# Substitutions in a nanobody against glycerate 3-kinase

Target, glycerate 3-kinase: MIDKNQIIKAQQEKIERVEKLQEELHKLSMLGLVTIKFLNLPDELKISMNSIHDVSHTIKDVLNGMSPKEAIEKNMAENEEEE

Starting nanobody, numbered sequentially along the chain: EVQLVESGGGLVQPGGSLRLSCAASGRNVNPDIMAWYRQAPGKGRELVAGISIYGVINYADSVKGRFTISRDNAKNTLYLQMNSLRPEDTAVYYCVAVQFPDYFSDNVDKDYNEYWGQGTLVTVSS

Predicted structure:
């Protein structure tokens, strides 16, 4: 017999792990960007950190109810100024 | 609040060595990045060497192979071993620490605290 409360709790725990992952990715990307700036590292390293940052915001928007397609379009589209 | 105190500066002959230390103290001391900057008379501050909490290290080209940065996380102390010193290394050496607050925002330029020591003078002269 399946207990609905055990299913709900298990799903809540999965969501919490994904929320934690989103927070850690955001932190990693922000620390990376500041390290590049403060330690005079090559600007091309920002591409990877900005991508991680955008992924972290995409995950956050999906957790808040946005469809994955909309979240990707919002956060990972090319919105930056050209060179 | 974080306070940084540099020590180890002094007068040394060309080719000599010095070891700088920077002790970080205060409330909630968890620097994410620590670095040495220097300023020679009449010049701006320049990076000498830096280290992040993840072990990313960078050196100015002018000091590579001669200087070694290290960090003792248990003591919150930053070191700079300076070998083969040259007259152009003469400067005031500043310890710098960067620490993120407990919360984060999307504005990387305003989302960290930057702390500077008072500096220690290194003079390389015959």
């Amino acid at each position: 017999m399946i207990d609905k409360n055990q299913i709900i709790k298990a799903q809540q725990e999965k969501i919490e792990r994904v929320e934690k992952l989103q927070e850690e990715l955001h932190k990693l990307s922000m620390l990376g960007l500041v390290t590049i700036k403060f330690l005079n590292l090559p600007d091309e390293l920002k591409i990877s950190m900005n991508s991680i940052h955008d992924v972290s915001h995409t995950i956050k928007d999906v957790l808040n109810g946005m469809s994955p397609k909309e979240a990707i379009e919002k956060n990972m589209a090319e919105n930056e100024e050209e060179e | 609040e974080v306070q940084l105190v540099e020590s180890g500066g002094g007068l040394v002959q060309p080719g000599g060595s010095l070891r700088l230390s920077c002790a970080a103290s205060g409330r909630n001391v968890n620097p994410d990045i620590m670095a040495w900057y220097r300023q020679a008379p009449g010049k701006g501050r320049e990076l000498v060497a830096g280290i992040s909490i993840y072990g990313v290290i960078n050196y100015a080209d002018s000091v590579k192979g001669r200087f070694t940065i290290s960090r003792d996380n248990a003591k919150n102390t930053l070191y700079l071993q300076m070998n083969s010193l040259r007259p152009e290394d003469t400067a005031v050496y500043y310890c710098v620490a960067v620490q993120f607050p407990d919360y984060f925002s999307d504005n990387v330029d305003k989302d960290y605290n930057e702390y500077w020591g008072q500096g220690t003078l290194v003079t390389v002269s015959s």

Every statement about binding comes from a predicted score for a modelled structure, with nothing measured.

## Phe104 to proline

Proline in place of the binder's Phe104 scores about level with the start, which remains the working design. In CDR3, phenylalanine rests against target His26 and Lys27, whereas proline only grazes Lys27. The ring's contacts apparently contribute little here.

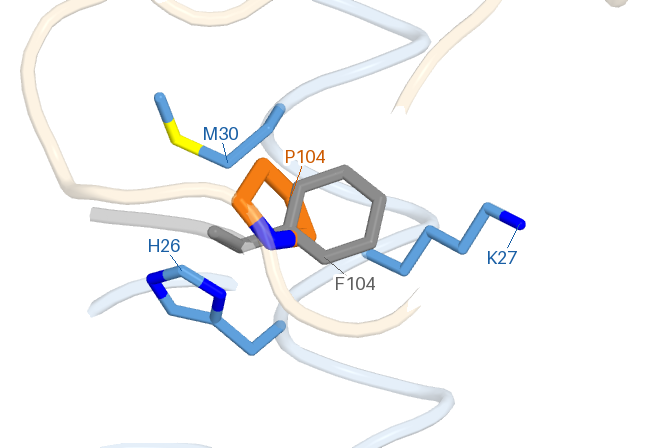
Proline (orange) replaces Phe104 (gray) near target His26, Lys27 and Met30 (blue). The close-ups each come from a single predicted structure, whose polar contacts are dashed; the text counts only contacts that most of the models share.

## Val96 to leucine, Phe104 to tryptophan

Leucine in place of Val96, with tryptophan in place of Phe104, is predicted to strengthen binding. Leu96, at the base of CDR3, settles against target Phe38, which valine scarcely reaches. Trp104 keeps target His26 and Lys27 and adds Met30. Either larger side chain could help by burying more nonpolar surface, and both are carried forward.

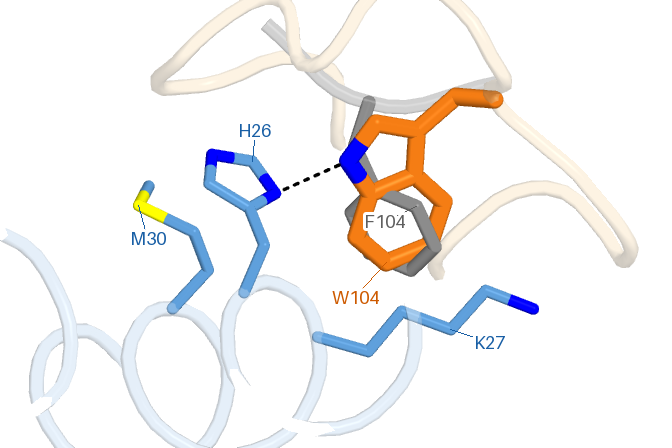
Tryptophan replaces Phe104 near target His26, Lys27 and Met30.

## Phe100 to leucine, Trp104 to proline

With leucine in place of Phe100 and proline in place of Trp104, the candidate scores above the working design and succeeds it. Leu100 covers target Met30, Leu31 and Val34, as phenylalanine does. Pro104 retains target Lys27 and Met30 and makes a backbone hydrogen bond to His26.

Elsewhere, binder Asp32 meets target Leu31 and binder Asp106 gains hydrogen bonds to target His26 and His53. Binder Asn107 loses target Gln22 and His26, and binder Asp109 also lets go of His26. This suggests that CDR3 resettles, though neither substitution can take the credit alone.

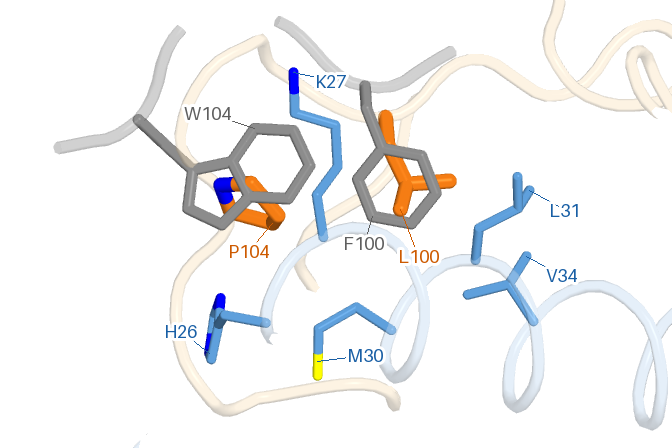
Leucine replaces Phe100 and proline replaces Trp104 near target His26, Lys27, Met30, Leu31 and Val34.

## Val98 to glutamate

Glutamate in place of Val98 scores far below the working design and is dropped. Both side chains lie against target Phe38 from this CDR3 position. The likely cost is burying a carboxylate, which prefers water, beside a nonpolar ring.

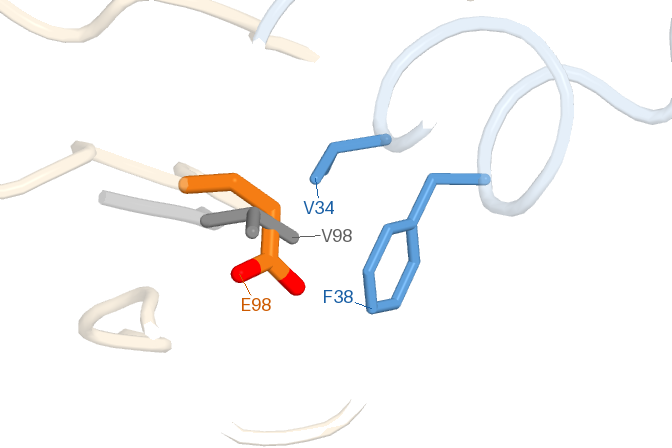
Glutamate replaces Val98 near target Val34 and Phe38.

## Ile33 to phenylalanine

Phenylalanine in place of Ile33, in CDR1, is predicted to weaken binding greatly. Isoleucine nestles among target Leu31, Val34, Thr35 and Leu39. The ring gains Phe38 but gives up Leu31 and Leu39, so shape seems to matter as well as hydrophobicity. Ile33 stays.

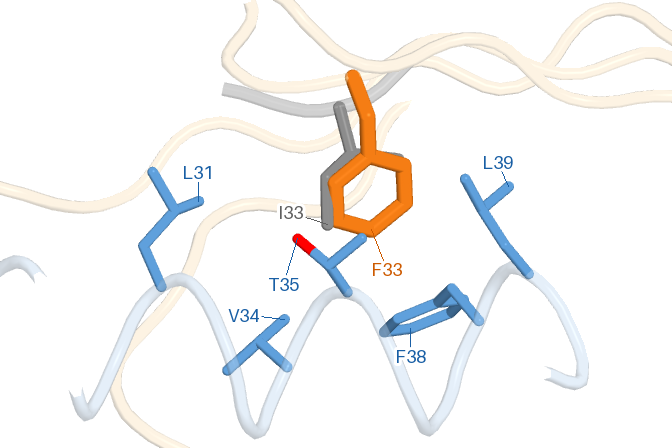
Phenylalanine replaces Ile33 near target Leu31, Val34, Thr35, Phe38 and Leu39.

## Asn58 to tyrosine, Val98 to leucine

Tyrosine in place of Asn58 and leucine in place of Val98 together score far below the working design, and neither is kept. Tyr58, in CDR2, touches target Leu39 and Leu41 but lacks asparagine's hydrogen bond to the Leu39 backbone. Leu98 still meets target Phe38.

Binder Tyr37 and Tyr112 lose their hydrogen bonds to the target's Phe38 backbone and Lys37, respectively, and binder Leu47 parts from target Asn40. The added bulk may push these neighbors out of position.

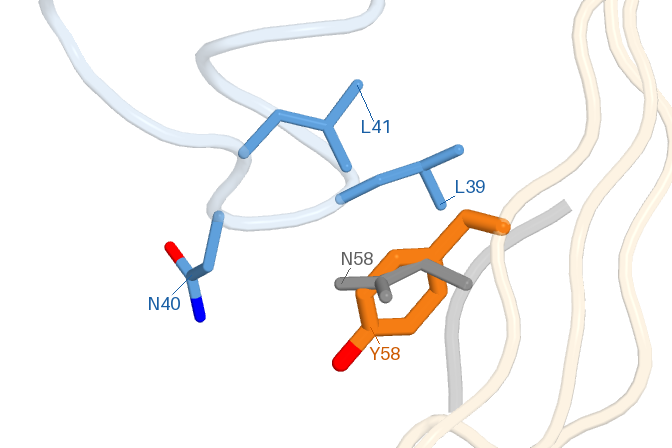
Tyrosine replaces Asn58 near target Leu39, Asn40 and Leu41.

## Val108 to proline

Proline in place of Val108 leaves predicted binding essentially unchanged, so valine remains. Either residue brings CDR3 against target Met30 and Leu33, suggesting that both supply enough compact nonpolar surface.

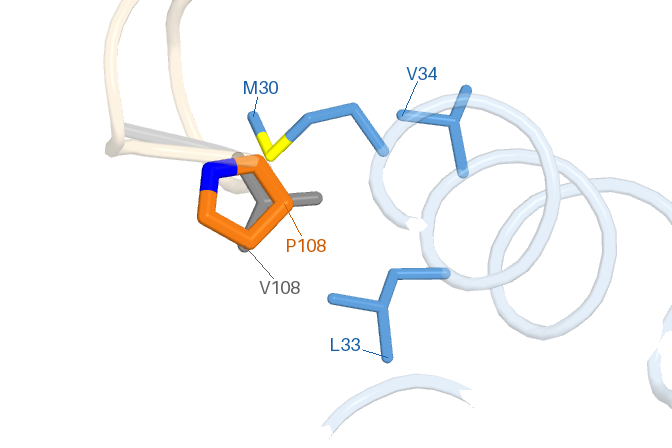
Proline replaces Val108 near target Met30, Leu33 and Val34.

## Ser105 and Asp106 to asparagine

Asparagine in place of both Ser105 and Asp106 ties roughly with the working design and is not adopted. In CDR3, position 105 stays marginal. Asp106 hydrogen-bonds to target His26, His53 and His57, while Asn106 makes backbone hydrogen bonds to His26 and His57 and reaches Lys60. Binder Ile33 and Pro104 shed some packing, which the new arrangement may offset.

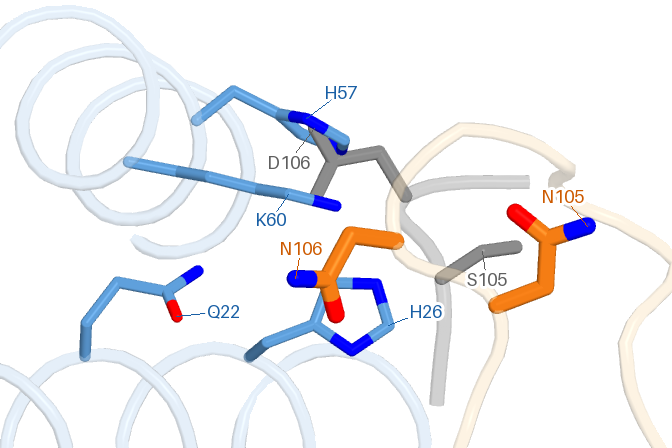
Asparagines replace Ser105 and Asp106 near target Gln22, His26, His57 and Lys60, with the old binder laid onto the new pose.

## Asn58 to tyrosine

On its own, tyrosine in place of Asn58 scores below the working design and is set aside. The hydrogen bond to the target's Leu39 backbone disappears, the ring only brushes Leu39 and Leu41, and binder Pro104 loses packing. A short amide seems better suited to this backbone. The drop is smaller than with Leu98 included, implying that leucine adds to the earlier penalty.

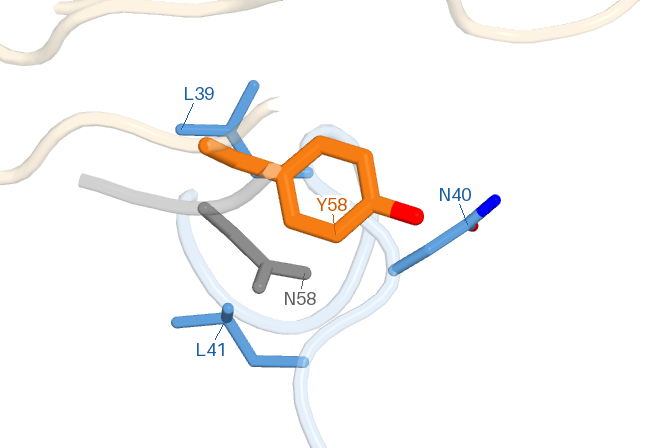
Tyrosine alone replaces Asn58 near target Leu39, Asn40 and Leu41.

## Asp102 to glutamate

Glutamate in place of Asp102 makes no appreciable difference to the score. Both acids sit in CDR3 at the limit of contact with target Lys27, so the extra length appears to offer nothing. Aspartate is retained.

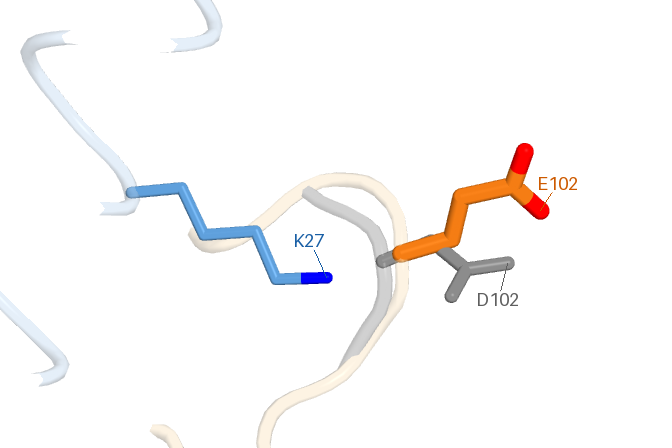
Glutamate replaces Asp102 near target Lys27.

## Leu100 to tyrosine

Tyrosine in place of Leu100 is predicted to weaken binding, and leucine stays. Tyrosine keeps target Met30 and Leu31 but loses Val34, which binder Tyr112 picks up. Binder Pro104 also loses target Lys27. A rigid ring with a polar tip may fit this nonpolar patch less well.

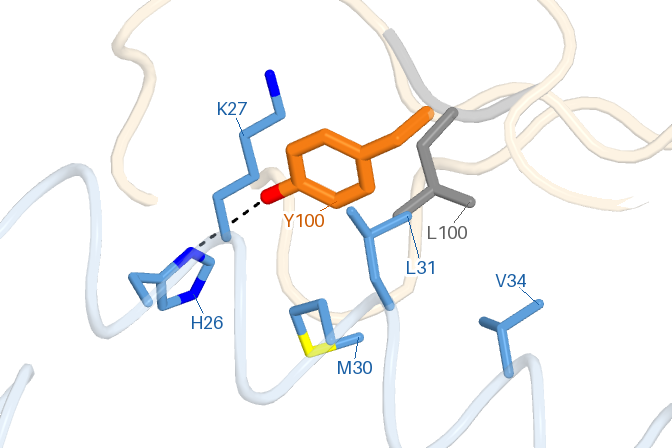
Tyrosine replaces Leu100 near target Met30, Leu31 and Val34.

## Asp102 to proline, Asn107 to aspartate

A candidate with proline in place of Asp102 and aspartate in place of Asn107 scores on a par with the working design, which stands. Before and after, these CDR3 positions merely skim target Lys27 and Met30, respectively, which probably explains their tolerance.

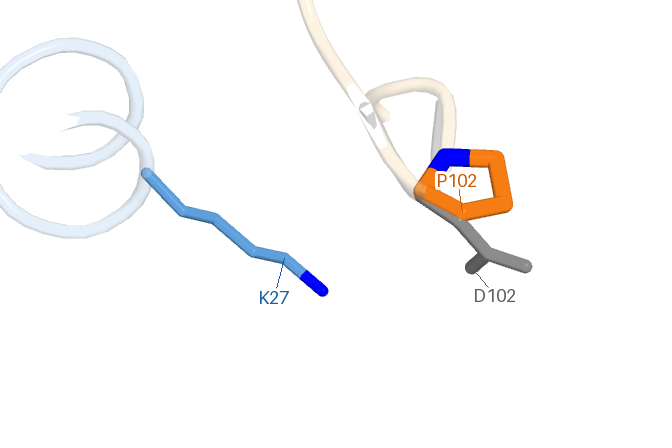
Proline replaces Asp102 near target Lys27.

## Ile33 to histidine, Val108 to phenylalanine

Histidine in place of Ile33, with phenylalanine in place of Val108, is predicted to weaken binding sharply. His33 forms hydrogen bonds to target Thr35 but abandons Leu31 and Leu39. Phe108 adds target Val34, while binder Pro104 loses target Lys27. The resemblance to the Phe33 candidate points toward position 33, although the effects are not separated. Both substitutions are discarded.

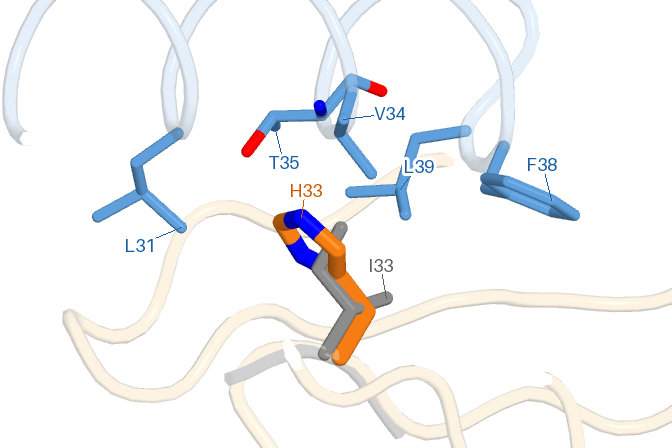
Histidine replaces Ile33 near target Leu31, Val34, Thr35 and Leu39.

## Asp111 to alanine

Alanine in place of Asp111 scores above the working design and is carried forward. This CDR3 aspartate has no stable target partner, and alanine only lightly touches target Met30 and Val34. Meanwhile, binder Tyr103 gains a hydrogen bond to target Gln22 and contact with His26, and binder Tyr112 meets target Val34. Removing a charge beside nonpolar surface plausibly lets the loop sit more snugly.

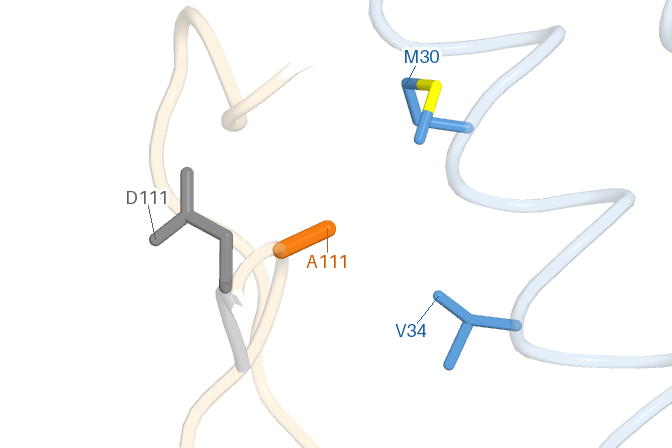
Alanine replaces Asp111 near target Met30 and Val34.

## Leu100 to arginine, Tyr103 to methionine

With arginine in place of Leu100 and methionine in place of Tyr103, the candidate scores far below the working design and is rejected. Arg100 leaves the target's Met30, Leu31 and Val34 for Lys27, hydrogen-bonding to its backbone. Met103 keeps none of tyrosine's contacts with target Gln22, Glu23 and His26. Binder Asp102 loses a salt bridge to target Lys27, and binder Pro104 loses packing. Either substitution could be loosening the loop.

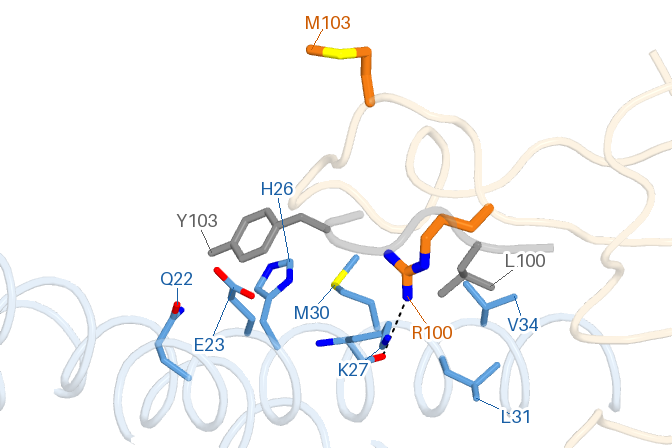
Arginine replaces Leu100 and methionine replaces Tyr103 near target Gln22, His26, Lys27, Met30 and Val34.

## Pro101 to asparagine, Ala111 to isoleucine

Asparagine in place of Pro101, with isoleucine in place of Ala111, is predicted to weaken binding, so neither is kept. Ile111 engages target Met30 and Val34 more fully, while Asn101 loses proline's faint contact with target Lys27. Binder Ile33 and Leu100 lose some packing, and the Asp102 salt bridge breaks. Crowding at 111 or added flexibility at 101 could be responsible.

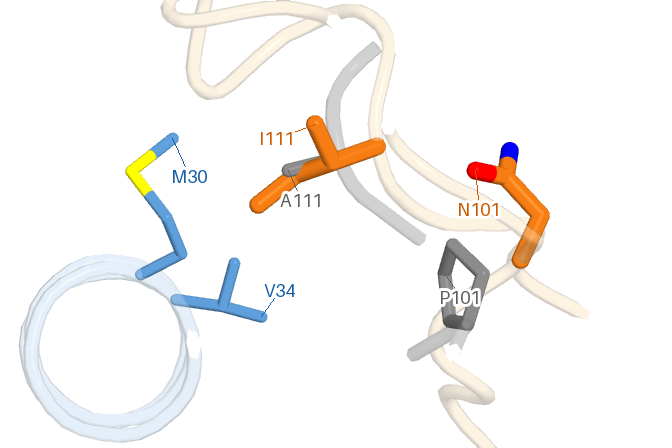
Isoleucine replaces Ala111 and asparagine replaces Pro101, shown with target Met30 and Val34.

## Pro104 to threonine

Threonine in place of Pro104 scores below the working design, which keeps proline. Threonine only grazes target His26, giving up the backbone hydrogen bond and the packing against Lys27 and Met30. Binder Tyr103 shifts from target Gln22 and Glu23 toward His26 and Lys27, and binder Asp102 loses its salt bridge. In this version of CDR3, proline may hold its neighbors in register.

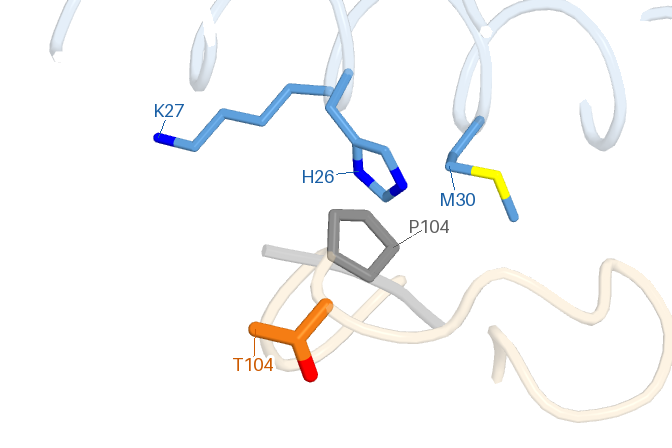
Threonine replaces Pro104 near target His26, Lys27 and Met30.

## The final design and what the predictions favor

The best design carries leucine in place of both Val96 and Phe100, proline in place of Phe104 and alanine in place of Asp111. It scores far above the start, with a confidently predicted interface.

Final sequence: EVQLVESGGGLVQPGGSLRLSCAASGRNVNPDIMAWYRQAPGKGRELVAGISIYGVINYADSVKGRFTISRDNAKNTLYLQMNSLRPEDTAVYYCLAVQLPDYPSDNVDKAYNEYWGQGTLVTVSS

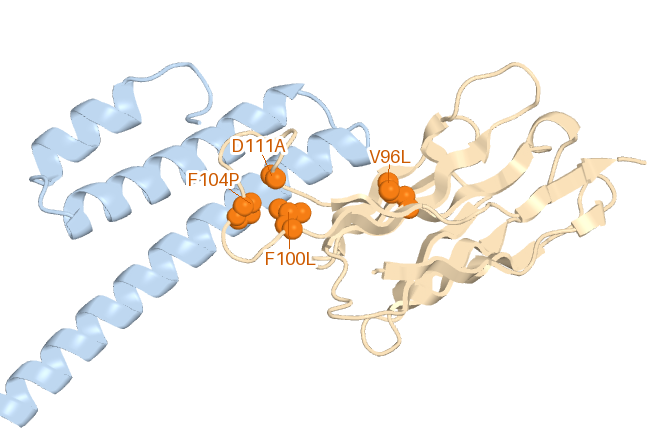
The final complex shows the target in pale blue and the binder in pale orange, with substituted side chains as orange spheres.

The predictions favor aliphatic side chains against the target's nonpolar face of Met30, Leu31, Val34, Phe38 and Leu39. Binder Ile33, Leu96, Val98 and Leu100 cover this face, with valine or proline equally acceptable at 108.

Polar contacts surround that core. Binder Tyr37 and Asn58 hydrogen-bond to the target backbone at Phe38 and Leu39, and the short amide at 58 is preferred to tyrosine. In CDR3, Asp102, Tyr103, Pro104 and Asp106 engage target Lys27, Gln22, His26 and the His53–His57 pair, respectively, while binder Asp109 and Tyr112 meet target Lys37. This loop scores best with proline at 104 and a small, uncharged residue at 111.

The predictions argue against charge beside the nonpolar face, rings at binder position 33, and tyrosine at 58 or 100. Extra bulk or a new hydrogen bond is not expected to help when it costs the core its packing.